Design review of an antibody Fv against a RovC-like protein

An arginine on one of the target's helices stood out at this site, forming salt bridges with an aspartate from each chain of the starting antibody. The target was a T6SS transcription factor RovC-like DNA binding domain-containing protein from Alphaproteobacteria.

Target sequence: MGQADFLDEPPHSEHLTEYDRAHFETYLRLLDAEADAAHWAEAVRMIFGLDPEEQPDRAQHIHQTHLARAHWMTENGYRDLLRSAYH

Starting Fv: VH: QVQLVQSGAEVKKPGASVKVSCKAFGYTSTFYLAHWVRQAPGQGLEWVGWIIFSYSYANYAQKFQGRVTMTRDTSISTAYMELSRLRSDDTAVYYCARDSIDPELDELEMYWGQGTMVTVSS VL: DIQMTQSPSSVSASVGDRVTIACRASQSIGSNLNWYQQRPGKAPQLLIYAASRLESGVPSRFSGSGSGTDFTLTINSLQPEDFATYYCQQDKVSPLTFGGGTKLEIK

All structures and binding effects described here were computed, and none was measured. Numbering runs sequentially along each chain rather than by an antibody scheme. Each mutant was built on the parent, meaning the best design so far, and its mutations were carried forward only where stated.

1. Carrying heavy-chain S56R and light-chain S94V, the binder was predicted to bind better than the starting design. In CDR-H2, the serine had hydrogen-bonded to target D32. Arginine kept the backbone hydrogen bond and formed salt bridges with target D32 and D36, while the CDR-L3 valine preserved the existing contacts with target E75. Charge pairing with the two aspartates seemed the likelier source of the gain, though neither mutation was tested alone. This mutant became the parent.

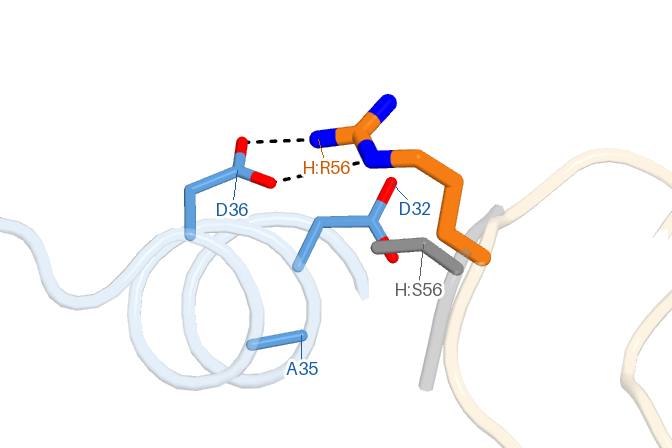
Heavy-chain S56R beside target D32, A35 and D36, with the old side chain gray, the new one orange and target residues blue. Only one of the repeated predictions is pictured each time, with dashes for its possible hydrogen bonds; some don't hold up in repeat predictions, and the text doesn't count them.

2. With heavy-chain Y55R and light-chain V94Y, modelled affinity was far lower than the parent's. Like the CDR-H2 tyrosine before it, the arginine lay against target L28 and D32. It added salt bridges to target E25 and D32, but heavy-chain R56 lost its own bridge to D32, suggesting competition. Light-chain Y94 also gave up the backbone hydrogen bond to target E75.

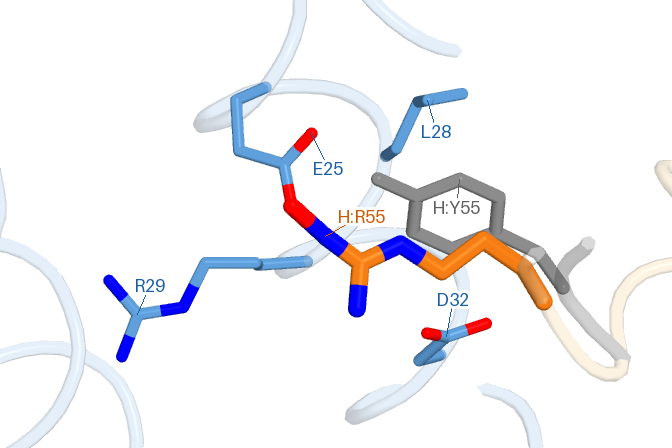
Heavy-chain Y55R with target E25, L28, R29 and D32.

3. Predicted affinity following heavy-chain S29F and F31L turned out lower. In CDR-H1, F31 had nestled among target F24, L28, L81 and A85, whereas leucine only grazed F24. Both mutated positions also lost hydrogen bonds to target Y86. Leucine probably covered this hydrophobic patch less well than a broad ring.

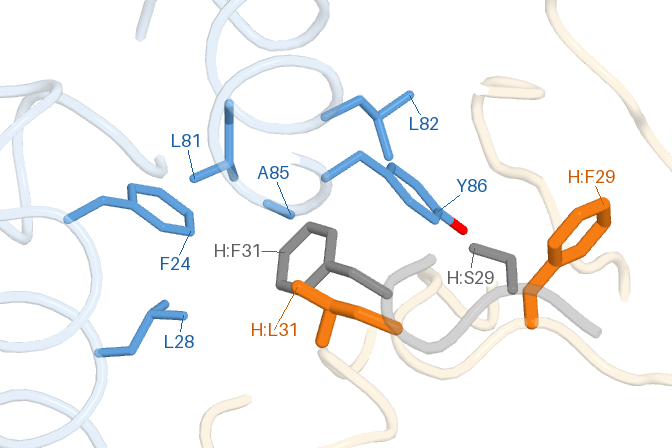
Heavy-chain F31L and S29F with target F24, L28, L81, A85 and Y86.

4. Carrying heavy-chain Y57H and L108F, the binder improved on the parent in computed binding. The CDR-H3 leucine had scarcely reached target L82, but phenylalanine lay against R79, L82 and R83, plausibly using the arginines' long side chains as a packing surface. In CDR-H2, histidine exchanged hydrogen bonds with target D32 and H71 for one with T74. Hydrogen bonds also appeared from heavy-chain N59 to target T74 and from light-chain N34 to target R79. Both mutations were kept.

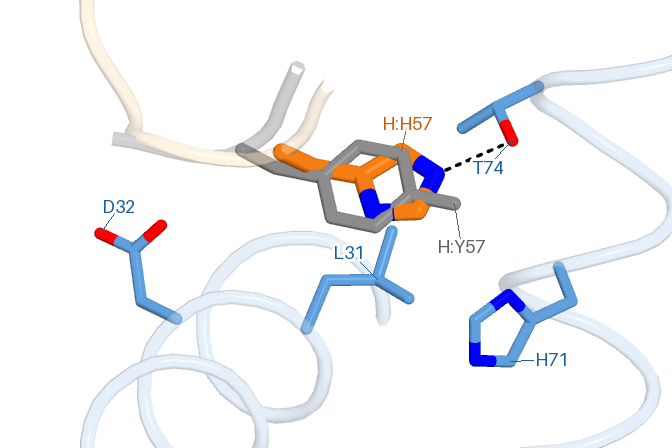
Heavy-chain Y57H with target L31, D32, H71 and T74.

5. The mutant with heavy-chain L33F and light-chain R53K had about the same predicted affinity as the parent. Phenylalanine in CDR-H1 met target Y78 and L82 just as leucine had, suggesting that either hydrophobic side chain could serve. The CDR-L2 mutation removed a positive charge from beside target R83, but the pair brought no net benefit and was not kept.

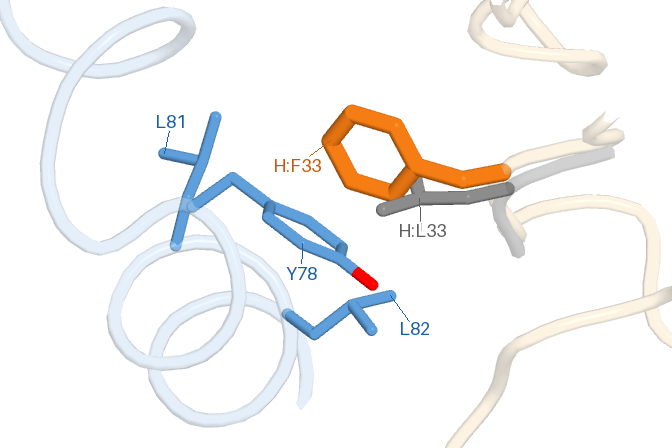
Heavy-chain L33F with target Y78, L81 and L82.

6. Computed affinity after heavy-chain T30A and W50I came out far lower. Heavy-chain position 30 only brushed target Y86 with either residue. In CDR-H2, the tryptophan had rested on target T74, while isoleucine met Y78 instead. Light-chain N34 and Y49 both lost contact with target R79, so removing the large ring may have unsettled the wider interface.

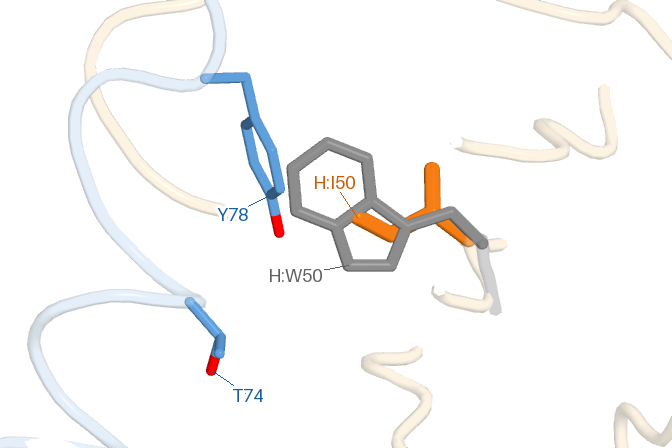
Heavy-chain W50I with target T74 and Y78.

7. Bearing heavy-chain F31H and light-chain N34R, the binder was severely impaired in predicted binding. Histidine left the patch of target F24, L28, L82 and A85 for Y86. In CDR-L1, arginine lost the asparagine's hydrogen bond to target R79 and made only glancing contact with Y78. A polar ring probably suited the hydrophobic patch poorly, although either mutation could have been costly.

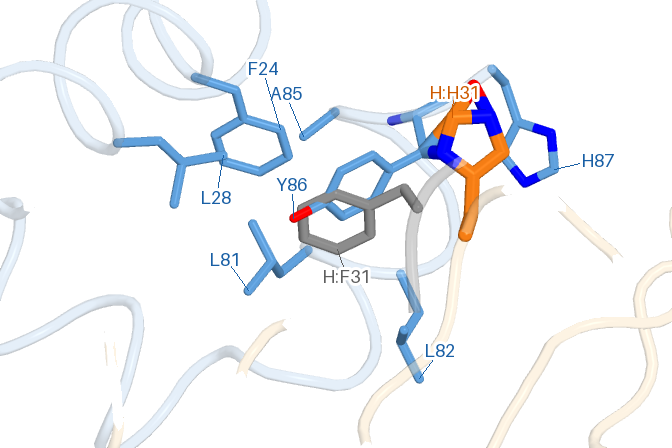
Heavy-chain F31H with target F24, L28, L82, A85 and Y86.

8. The heavy-chain S29V and P103Y mutant appeared in the model to have lower affinity than the parent. Valine, lacking a hydroxyl, lost the serine's hydrogen bond to target Y86, while the CDR-H3 tyrosine leaned on Y86 as proline had. Light-chain contacts with target G77 and R79 also disappeared, so the cost may have been partly indirect.

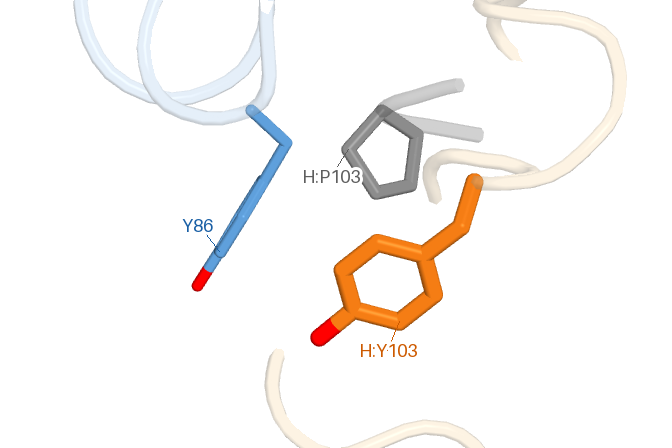
Heavy-chain P103Y with target Y86.

9. Affinity following heavy-chain S29L and light-chain N34R was predicted to be lower. Leucine gave up the hydrogen bond to target Y86 and found no lasting contact. The arginine replaced a hydrogen bond to target R79 with a nearby positive charge. Both N34R mutants lost that bond, suggesting that a neutral polar partner fitted better there.

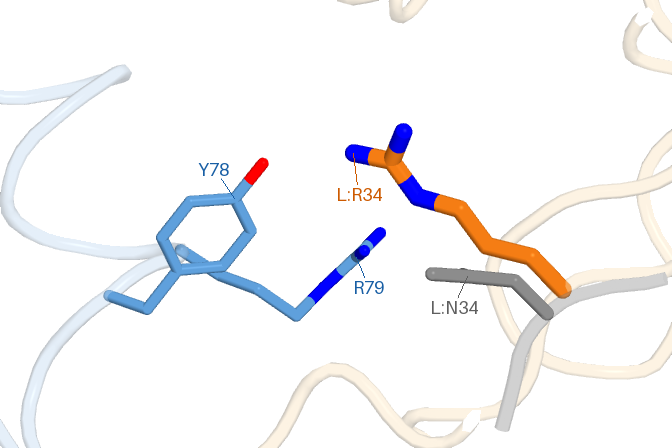
Light-chain N34R with target Y78 and R79.

10. Carrying heavy-chain L33R and Y55L, the binder was expected to bind far more weakly than the parent. The original leucine had touched target Y78 and L82, and the tyrosine target L28 and D32. The mutant could not be placed reliably on the target, leaving its contacts unknown. Putting a charge into a hydrophobic contact was one plausible cause.

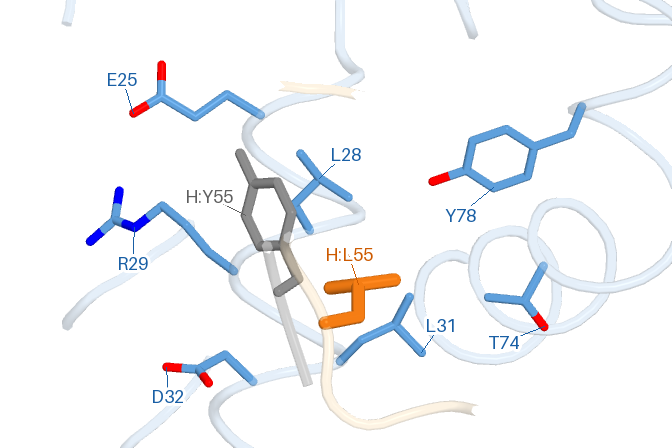
Heavy-chain Y55L with target residues including L28, L31 and D32.

11. For heavy-chain F31I with light-chain K92V, modelled affinity was much lower than the parent's. Isoleucine retained only target A85 from the phenylalanine's patch, and the CDR-L3 valine lost the backbone hydrogen bond to target G77. Both new side chains branch close to the backbone, which may have limited reach in one loop and altered the shape of the other.

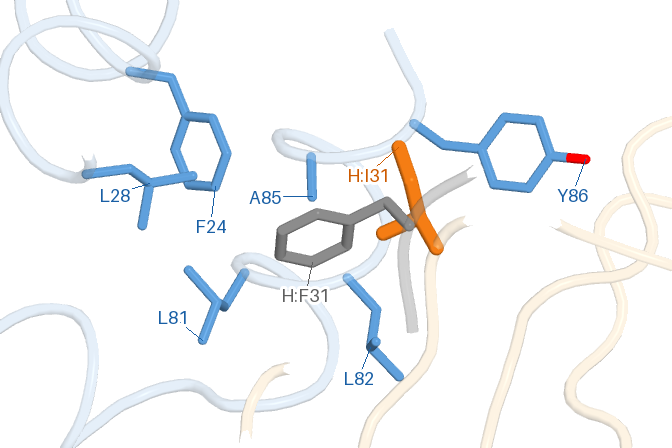
Heavy-chain F31I with target F24, L28, L82 and A85.

12. Computed affinity following heavy-chain F31L and F108Q turned out lower. Leucine again covered little of the hydrophobic patch, this time only target L82. Glutamine hydrogen-bonded to target R79 and R83, replacing the ring's packing against them and L82. The new polar bonds apparently did not make up for removing two aromatic rings, and heavy-chain N59 also lost its bonds to target T74.

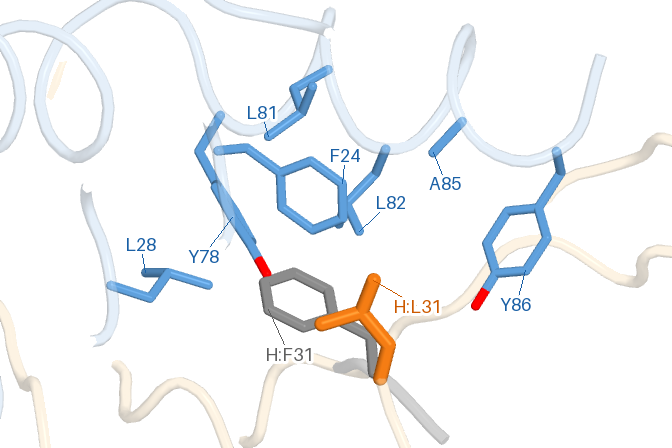
Heavy-chain F31L with target F24, L28, L82 and A85.

13. With heavy-chain Y55W and D99W, the binder was greatly impaired in predicted binding. In the parent, heavy-chain Y55 had covered target L28 and D32, and D99 in CDR-H3 had hydrogen-bonded to target Y78. No trustworthy bound arrangement emerged, so contacts could not explain the result. Crowding by two bulky tryptophans remained a guess.

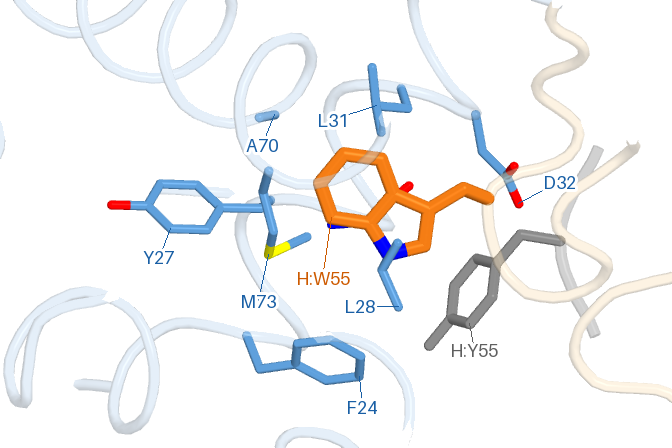
Heavy-chain Y55W, laid onto the parent's pose, with target F24, Y27, L28, L31 and D32.

14. The heavy-chain L33S and M110S mutant had far lower computed affinity than the parent. The serine at position 33 gained a hydrogen bond to target Y78 but lost the leucine's contact with L82, probably leaving hydrophobic surface poorly covered. Heavy-chain position 110 had no stable target contact before or after, so any effect there was presumably on the antibody's own packing.

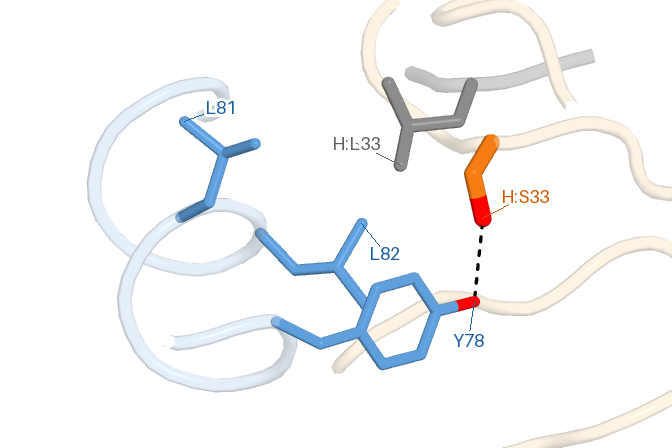
Heavy-chain L33S with target Y78, L81 and L82.

15. Predicted affinity after heavy-chain R56K and I101Y came out higher. Lysine kept the arginine's backbone hydrogen bond to target D32 and salt bridge with D36, and added packing against both. In CDR-H3, tyrosine met the same target residues as isoleucine: L82, R83 and Y86. A closer fit at either position could have explained the gain. This mutant became the parent.

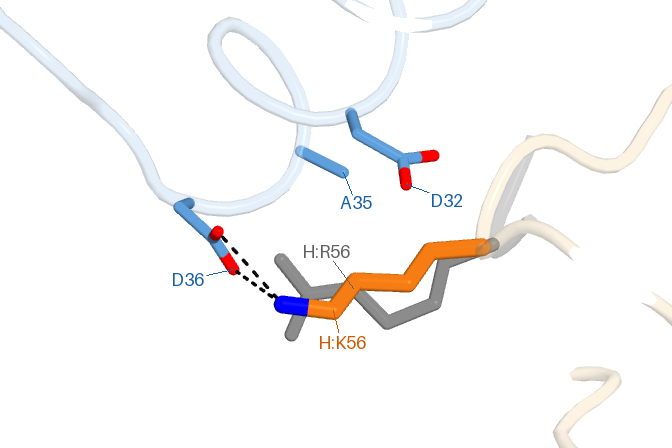
Heavy-chain R56K with target D32, A35 and D36.

16. Carrying heavy-chain N59R and F108M, the binder fell far below the parent in modelled binding. The CDR-H2 arginine gained a salt bridge with target E75 and kept one hydrogen bond to T74, but lost the one to its backbone. Methionine held only target L82, giving up R79 and R83. The lost bond and packing may have outweighed the new charge pair.

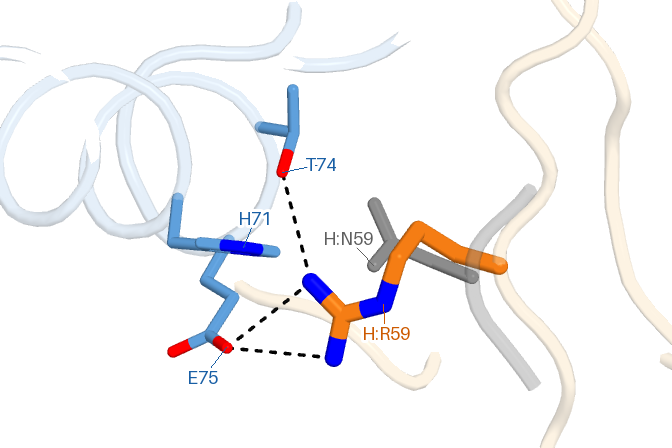
Heavy-chain N59R with target H71, T74 and E75.

17. With heavy-chain K56N and light-chain L96W, expected affinity was much lower than the parent's. The short, neutral asparagine merely skimmed target D32 and A35, losing the hydrogen bond to D32 and the salt bridge with D36. The CDR-L3 tryptophan contacted target Y78 as leucine had. Release of the acidic patch was the more visible explanation, though the added bulk may also have mattered.

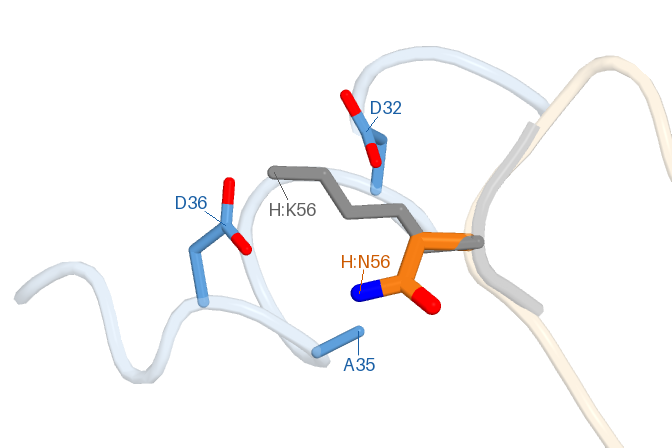
Heavy-chain K56N with target D32, A35 and D36.

The best design overall was mutant 15, which differed from the start by heavy-chain S56K, Y57H, I101Y and L108F and light-chain S94V. It was predicted to bind far better than the starting Fv, and its interface was modelled with confidence.

Final Fv: VH: QVQLVQSGAEVKKPGASVKVSCKAFGYTSTFYLAHWVRQAPGQGLEWVGWIIFSYKHANYAQKFQGRVTMTRDTSISTAYMELSRLRSDDTAVYYCARDSYDPELDEFEMYWGQGTMVTVSS VL: DIQMTQSPSSVSASVGDRVTIACRASQSIGSNLNWYQQRPGKAPQLLIYAASRLESGVPSRFSGSGSGTDFTLTINSLQPEDFATYYCQQDKVVPLTFGGGTKLEIK

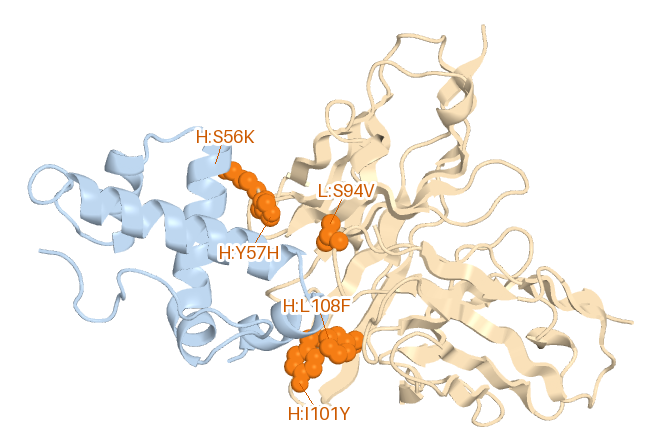
The final complex, with the target pale blue, the binder pale orange and side chains that differ from the start as orange spheres.

Because mutations came in pairs, preferences at single positions remained inferences. Over the target's hydrophobic surface, the predictions favored heavy-chain F31 against target F24, L28, L82 and A85, and leucine or phenylalanine at heavy-chain 33 against target Y78 and L82. They also favored keeping heavy-chain W50 and Y55, and placing aromatic rings at heavy-chain 101 and 108, beside target L82 and R83.

Among polar contacts, they favored a long, positive side chain at heavy-chain 56 for target D32 and D36, with heavy-chain H57 and N59 hydrogen-bonding to target T74. In the best design, heavy-chain D99 bonded to target Y78, light-chain N34 and D91 held target R79, and the backbones of light-chain K92 and V94 paired with target G77 and E75.

The predictions disfavored mutants that replaced heavy-chain F31 or Y55, made heavy-chain 29 hydrophobic or heavy-chain 33 polar, or put arginine at light-chain 34. Above all, they favored preserving aromatic packing over trading it for an extra salt bridge.